The target is large ribosomal subunit protein uL22 from an unclassified Spirochaetota bacterium: MVARAEAKYVRISGRKVNKYGRAVKHLPYKEAKAALNLVTAHGARTLYKVMQSAVSNLMAKSKNIDEDTIKVDSVRVNEGPTLKRWRPRARGRADRIRKRTCHIEVIVSGEEIKK

The starting binder is a 120-residue nanobody: QVQLVESGGGLVQAGGSLRLSCAASGSISSMDRMGWYRQAPGKQREVVATSIRYLGSYYADSVKGRFTISRDNDKNTVDLQMNNLKPEDTADYYCRAVRNLPGDGKLDYWGQGTQVTVSS

Computed backbone of the complex, before any changes:
Amino acid sequence: MVARAEAKYVRISGRKVNKYGRAVKHLPYKEAKAALNLVTAHGARTLYKVMQSAVSNLMAKSKNIDEDTIKVDSVRVNEGPTLKRWRPRARGRADRIRKRTCHIEVIVSGEEIKK
Amino acid sequence: QVQLVESGGGLVQAGGSLRLSCAASGSISSMDRMGWYRQAPGKQREVVATSIRYLGSYYADSVKGRFTISRDNDKNTVDLQMNNLKPEDTADYYCRAVRNLPGDGKLDYWGQGTQVTVSS
Repeated sequence: MVARAEAKYVRISGRKVNKYGRAVKHLPYKEAKAALNLVTAHGARTLYKVMQSAVSNLMAKSKNIDEDTIKVDSVRVNEGPTLKRWRPRARGRADRIRKRTCHIEVIVSGEEIKK
Repeated sequence: QVQLVESGGGLVQAGGSLRLSCAASGSISSMDRMGWYRQAPGKQREVVATSIRYLGSYYADSVKGRFTISRDNDKNTVDLQMNNLKPEDTADYYCRAVRNLPGDGKLDYWGQGTQVTVSS
């Protein structure tokens, strides 16, 4: 049983999220959940939410998923558009501020509880 | 190829403490996770604690609050501090290291184990 979730246009660098994605790849869900939940960085919190959405989608496919068998199969992170911002400065100047975005996909798998 | 060697096992009274150490033959900084697992006689191997690169640690419910996993990059070791030991903690303890490869591959290394016996 396999499910996915995706978040697009997340306002964080794809490189930062990809570090966390690589760290949780192939982990049992329980381990990934605990590890991500202890990290307060925006990228880890966002990945945690996408992972939880993927698990929720998995459980929607079957009422009897064994949570102990759920694992993270894949985390894919693609760069999104860079957002431009202007911040006023003294003497009529404005600085250009660049905000990176990314798209995050998580795929999870799990097994149904056998009778 | 990475070799993992556990040490620090032994006999201890209930309520006591023990520190297990896992020495790696190479740098541990590239490992995506390192952890401790245990296997009691007649039971399946179970996870005790894992240290996950860039992230926090996982602890099994039965050891949470009593055990602490830590790593030392200078010594290339991963330690398990075990406090308030109980007879049910009696098992062979194994060190594991995993490095994820591009795609679906991984390198998965296990130590040969160290025995912990907790007497009541």

The site is a pair of target helices and their connecting loop. Target Tyr20, Ala23, Leu27, Ala35, Leu36, Leu38 and Val39 form a hydrophobic patch facing the binder's CDR2 loop, while target Arg22, Lys25 and His26 form a polar edge facing CDR3. Numbering is sequential along each chain, not by an antibody scheme.

All structures and outcomes here are computed predictions, plausible but untested by experiment. Each step mutates the template, meaning the best binder so far, which is replaced only when a variant comes out ahead.

What do Asp32Asn and Leu55Phe do together? Binder Asp32 grazes target Arg22 and Ala23, while Leu55 nestles among target Tyr20, Ala23, Ala35, Leu36 and Val39.

Result: The pair is predicted to be severely damaging. No reliable binding arrangement emerges, and this step cannot separate the two mutations.

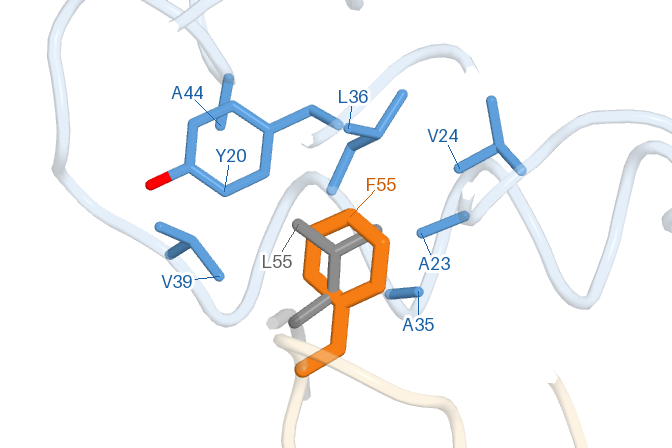
Leu55Phe near target Tyr20, Ala35 and Val39, with the old side chain gray, the new one orange and target residues blue. These views use one predicted model apiece and draw its polar contacts as dashes; the text follows the consensus of the predictions, so the two can differ.

What happens with Gly105Ser, at a CDR3 position that only brushes target His26?

Result: It is predicted to be neutral. Serine stays just as peripheral, and contacts from binder Asn100 to target Lys25 and binder Asp104 to target His26 lapse without evident cost.

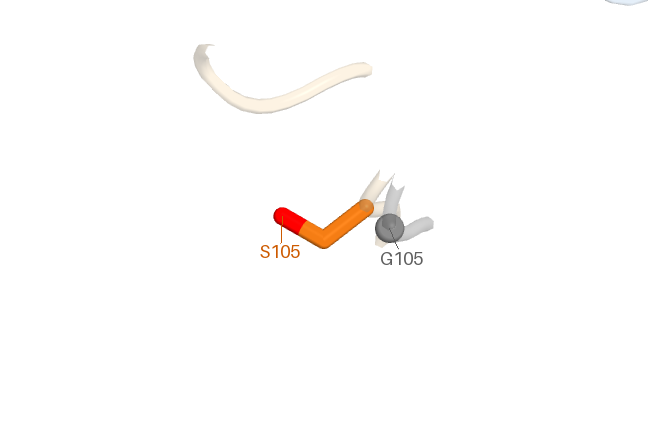
Gly105Ser, with no target residue close enough to draw.

How do Leu55Gln and Asn100Gly fare? Binder Leu55 occupies the hydrophobic patch, and Asn100 hydrogen-bonds to the backbone of target Arg22 and Lys25.

Result: Predicted affinity decreases sharply, and the binder cannot be placed with confidence. A polar group in the patch, the missing asparagine side chain, or both could be responsible.

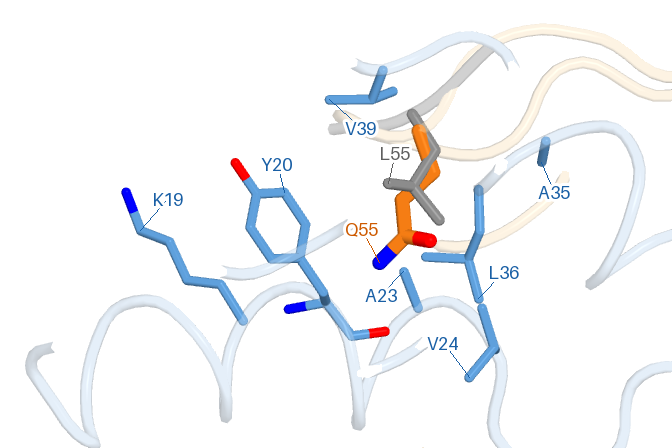
Leu55Gln laid onto the template's pose, near target Tyr20, Ala35 and Leu36.

What does Leu55Phe do alone, replacing the leucine between target Tyr20 and Leu36?

Result: It comes out behind in the prediction. The ring keeps leucine's partners and adds target Val24, but binder Ile52 loses target Ala35 and binder Tyr58 loses target Lys30. The extra bulk probably displaces its neighbors. Since the earlier pair fares worse still, Asp32Asn likely adds harm there.

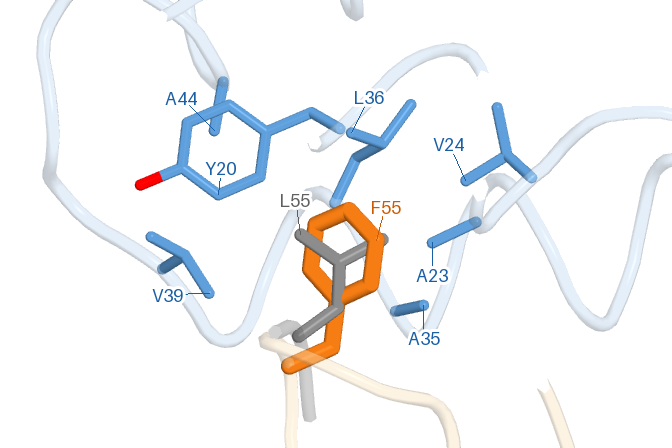
Leu55Phe among target Tyr20, Val24, Leu36 and Val39.

What follows from Arg53Met, which removes a CDR2 positive charge lying near target Arg22?

Result: Predicted affinity is essentially unchanged. Methionine skims target Ala23, and binder Arg33 gains hydrogen bonds to the target backbone, while binder Ile52 loses target Ala35. Any relief from repulsion appears small or offset.

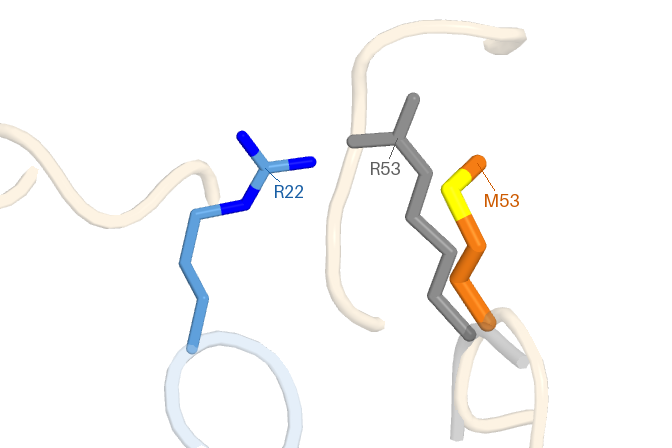
Arg53Met beside target Arg22.

How does Gly56Ala fare, where the CDR2 glycine lightly touches target Ala35, Leu38 and Val39?

Result: It is predicted to be beneficial and becomes the template. Alanine rests against target Ala35 and Leu38, its methyl group probably filling a small hydrophobic gap. Binder Arg33 also gains a hydrogen bond to the backbone of target Lys25.

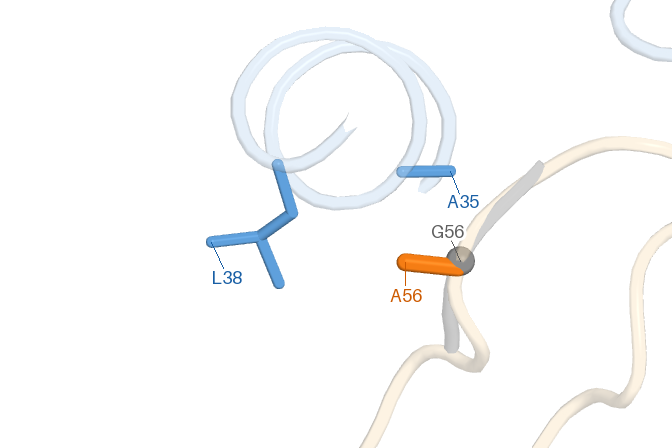
Gly56Ala beside target Ala35 and Leu38.

What about Asp32Leu? In this template, the CDR1 aspartate lies against target Arg22 and forms a salt bridge with it.

Result: The mutation is expected to reduce affinity. Leucine still touches the arginine but cannot pair with its charge, and binder Asn100 and Leu101 lose hydrogen bonds to target Lys25. Nonpolar contact seems a poor substitute here.

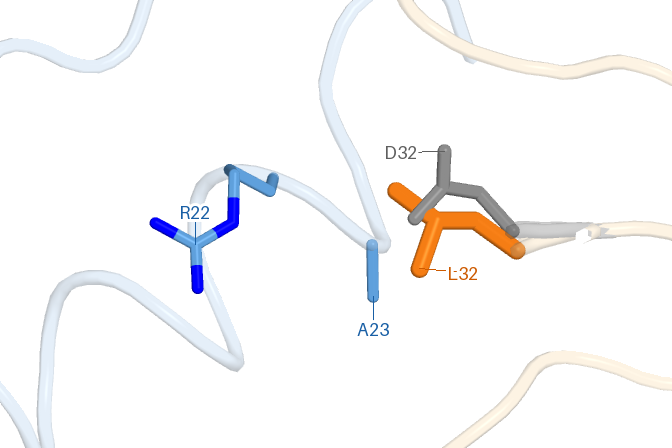
Asp32Leu near target Arg22 and Ala23.

What does Asp104Ile do to a CDR3 residue whose backbone hydrogen-bonds to target His26?

Result: It is predicted to be tolerated, without gain. Isoleucine makes no lasting contact, and binder Leu101 and Gly103 lose their bonds to target Lys25. A new bond from binder Arg33 to the backbone of target Ala23 may compensate.

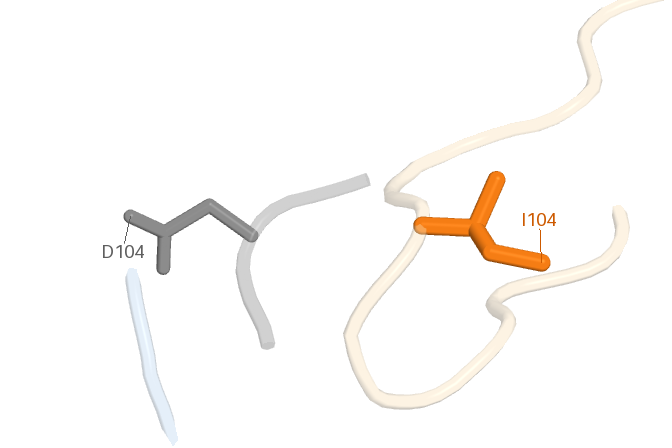
Asp104Ile, with the old binder laid onto the new pose and no target residue near enough to draw.

How do Tyr54Asn and Asp104Gly combine? Binder Tyr54 lies against target Lys19 and Tyr20, and Asp104 bonds through its backbone to target His26.

Result: The variant falls far behind in the prediction. Asn54 hardly reaches tyrosine's partners, whereas Gly104 keeps the backbone bond. Binder Ile52 and Leu55 also lose target Leu27 and Val39, respectively. Losing the aromatic ring is a plausible cause, although neither mutation is isolated.

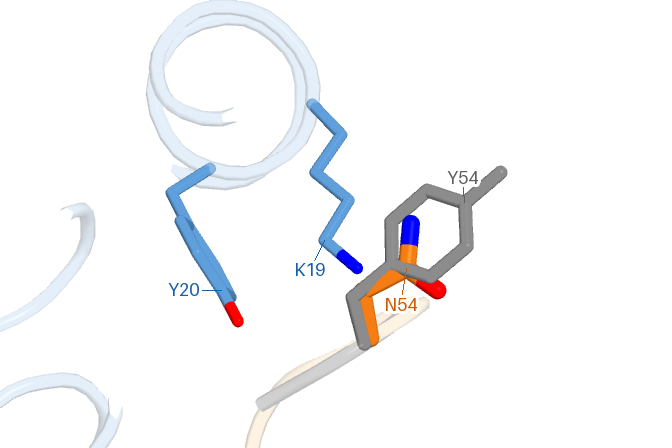
Tyr54Asn beside target Lys19 and Tyr20.

What comes of Gly105Thr, which puts a branched side chain where glycine grazes target His26?

Result: The prediction puts it level with the template. Threonine has no stable partner. Binder Asp104 gains a salt bridge to target Lys25 as binder Leu101 loses its bond there, perhaps an even trade.

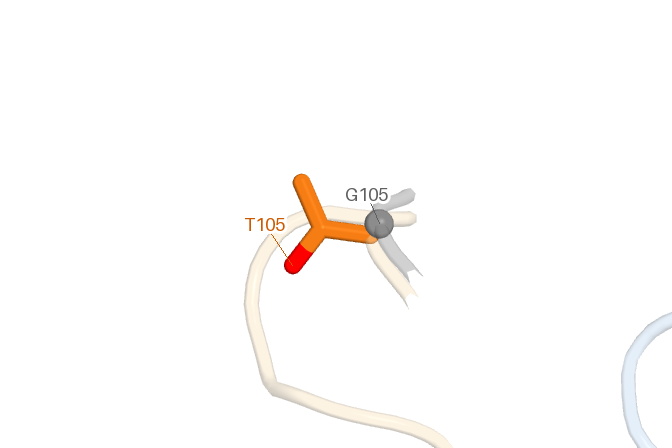
Gly105Thr, with no target residue within drawing range.

What do Arg33Glu and Arg99Lys do? Binder Arg33 bonds to the backbone of target Lys25 and leans on target Leu27, while binder Arg99 has no persistent contact.

Result: Together they are predicted to be deleterious. Lys99 remains unengaged, Glu33 sits near the like charge of target Glu31, and binder Asp32 loses its salt bridge. Repulsion and lost contacts could explain this, though a contribution from position 99 cannot be excluded.

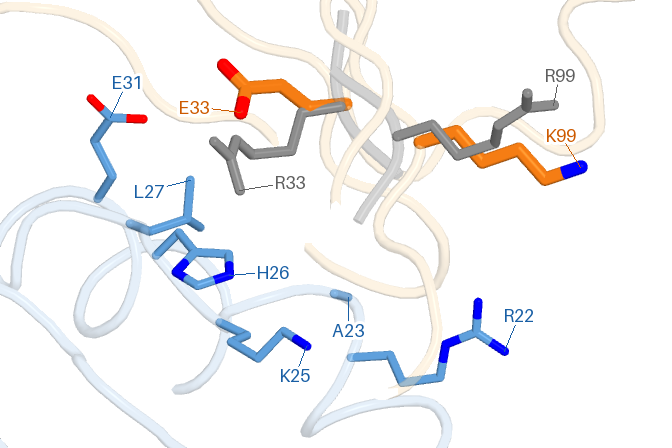
Arg33Glu and Arg99Lys, with target Lys25, Leu27 and Glu31.

What happens with Ala56Pro and Pro102Asp? Binder Ala56 contacts target Ala35 and Leu38, while Pro102 in CDR3 has no regular partner.

Result: Predicted affinity increases, and both mutations enter the template. Pro56 sits against target Leu38 and Val39, and Asp102 just reaches target Arg22 and Lys25. A compact ring may suit the patch, and an acid the positive edge, but their shares are unknown.

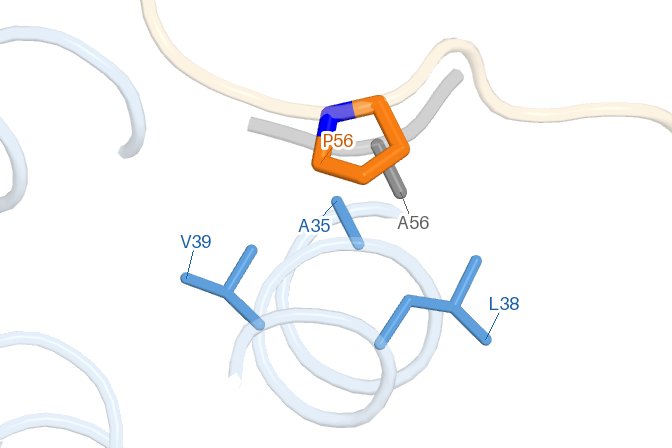
Ala56Pro near target Ala35, Leu38 and Val39.

How does Gly103Ser fare, where the binder's backbone hydrogen-bonds to target Lys25?

Result: The change is predicted to be neutral. The bond persists, presumably because it needs no particular side chain.

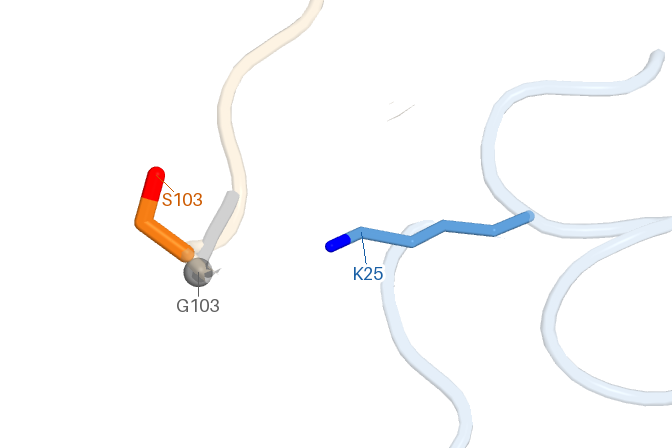
Gly103Ser beside target Lys25.

What about Arg53Gly with Tyr58Phe? Binder Arg53 is near the like-charged target Arg22, and Tyr58 rests on target Glu31 and Ala34.

Result: Predicted affinity decreases. Gly53 has no steady partner, while Phe58 keeps tyrosine's contacts and adds target Lys30. These contacts do not explain the decline, though glycine might loosen CDR2.

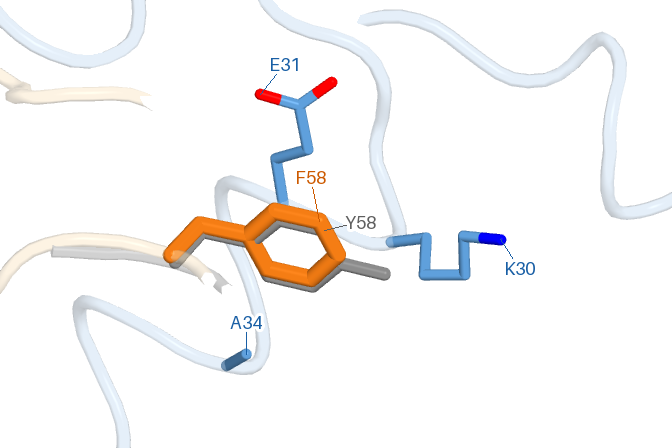
Tyr58Phe beside target Lys30, Glu31 and Ala34.

What does Arg33Gln do, replacing the CDR1 arginine that touches target Leu27 and bonds to the backbone of target Lys25?

Result: It is predicted to be advantageous and is carried forward. Glutamine keeps both contacts and also bonds to the backbone of target Ala23. Binder Asn100 gains a bond to target His26, and binder Asp102 replaces Asp32 as the salt-bridge partner of target Arg22. The shorter, neutral amide probably fits this stretch of backbone better.

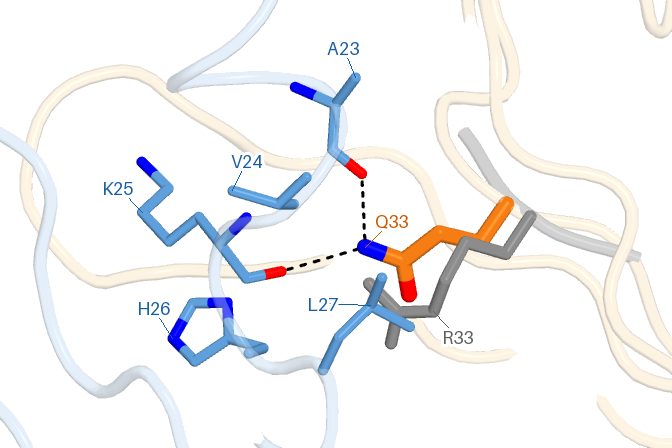
Arg33Gln near target Ala23, Lys25 and Leu27.

How do Arg53Glu and Pro56Leu fare? Binder Arg53 now only brushes target Ala23, and Pro56 lies against target Leu38 and Val39.

Result: The pair is expected to reduce affinity greatly. Glu53 stays marginal, while Leu56 keeps proline's partners and adds packing and a backbone hydrogen bond with target Ala35. In CDR3, however, Asn100 loses its bond to target His26, and Asp104 loses a hydrogen bond to target Ser74 and a salt bridge to target Arg76. Either mutation may shift the binder at the expense of these distant contacts.

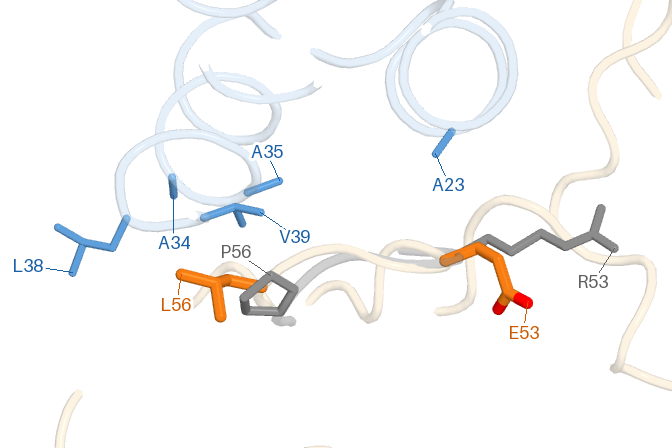
Pro56Leu and Arg53Glu, with target Ala23, Ala35, Leu38 and Val39.

What does Gly105Ser do in this template, where glycine skims target Lys25 and His26?

Result: Predicted affinity holds steady. Serine only grazes target His26, so the position appears to contribute little.

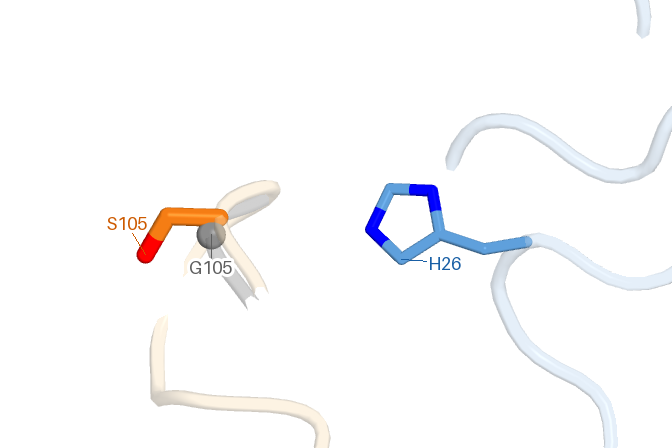
Gly105Ser near target His26.

What follows from Tyr54Phe, which takes the hydroxyl off the ring lying against target Lys19 and Tyr20?

Result: It is predicted to be tolerated, and the template stays. Phenylalanine retains packing with target Lys19, though not Tyr20, suggesting that the hydroxyl is dispensable.

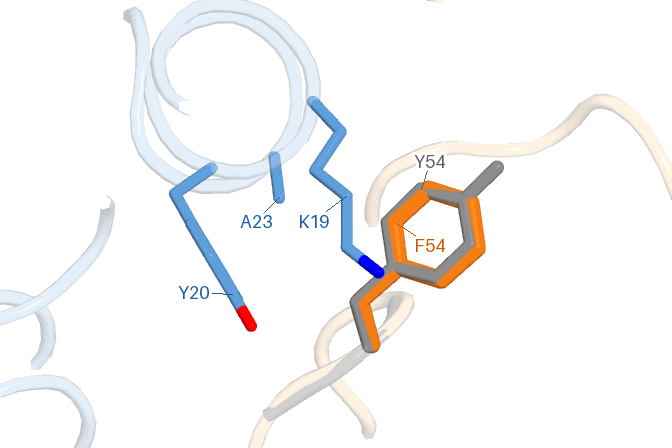
Tyr54Phe near target Lys19, Tyr20 and Ala23.

The best design overall carries Arg33Gln, Gly56Pro and Pro102Asp, has a confidently modelled interface, and comes out far ahead of the start in the prediction: QVQLVESGGGLVQAGGSLRLSCAASGSISSMDQMGWYRQAPGKQREVVATSIRYLPSYYADSVKGRFTISRDNDKNTVDLQMNNLKPEDTADYYCRAVRNLDGDGKLDYWGQGTQVTVSS

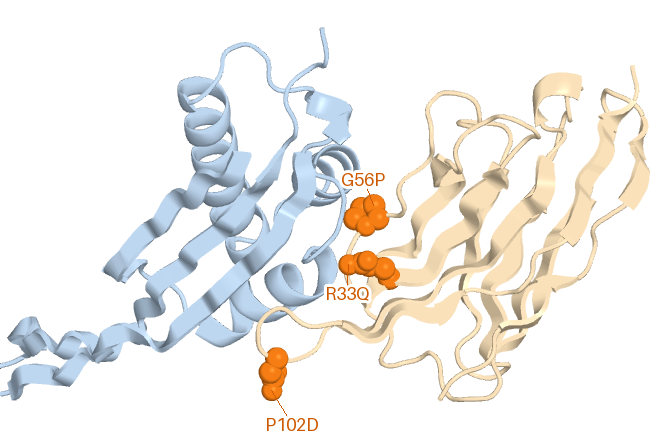
The final complex, with the target pale blue, the binder pale orange and side chains that differ from the start as orange spheres.

Against this target, the predictions favor a closely fitted CDR2 on the hydrophobic patch: leucine at binder position 55, an aromatic ring at 54, and compact alanine or proline at 56. Binder Ile52 and Tyr58 extend the packing, and Thr50 hydrogen-bonds to target Glu31.

Along the polar edge, they favor amides at binder positions 33 and 100 that bond to the target backbone, and aspartate at 32 and 102 near target Arg22. The CDR3 backbone holds target Lys25 and His26, and binder positions 103 to 105 tolerate the single mutations tried.

The predictions argue against phenylalanine at binder position 55 and leucine at 32. On the weaker evidence of paired mutations, they also discourage polar amides at 54 or 55, an acid at 33, and leucine at 56. Extra contacts at one position are no gain in themselves, since a bulkier side chain can touch more of the target while the interface suffers elsewhere.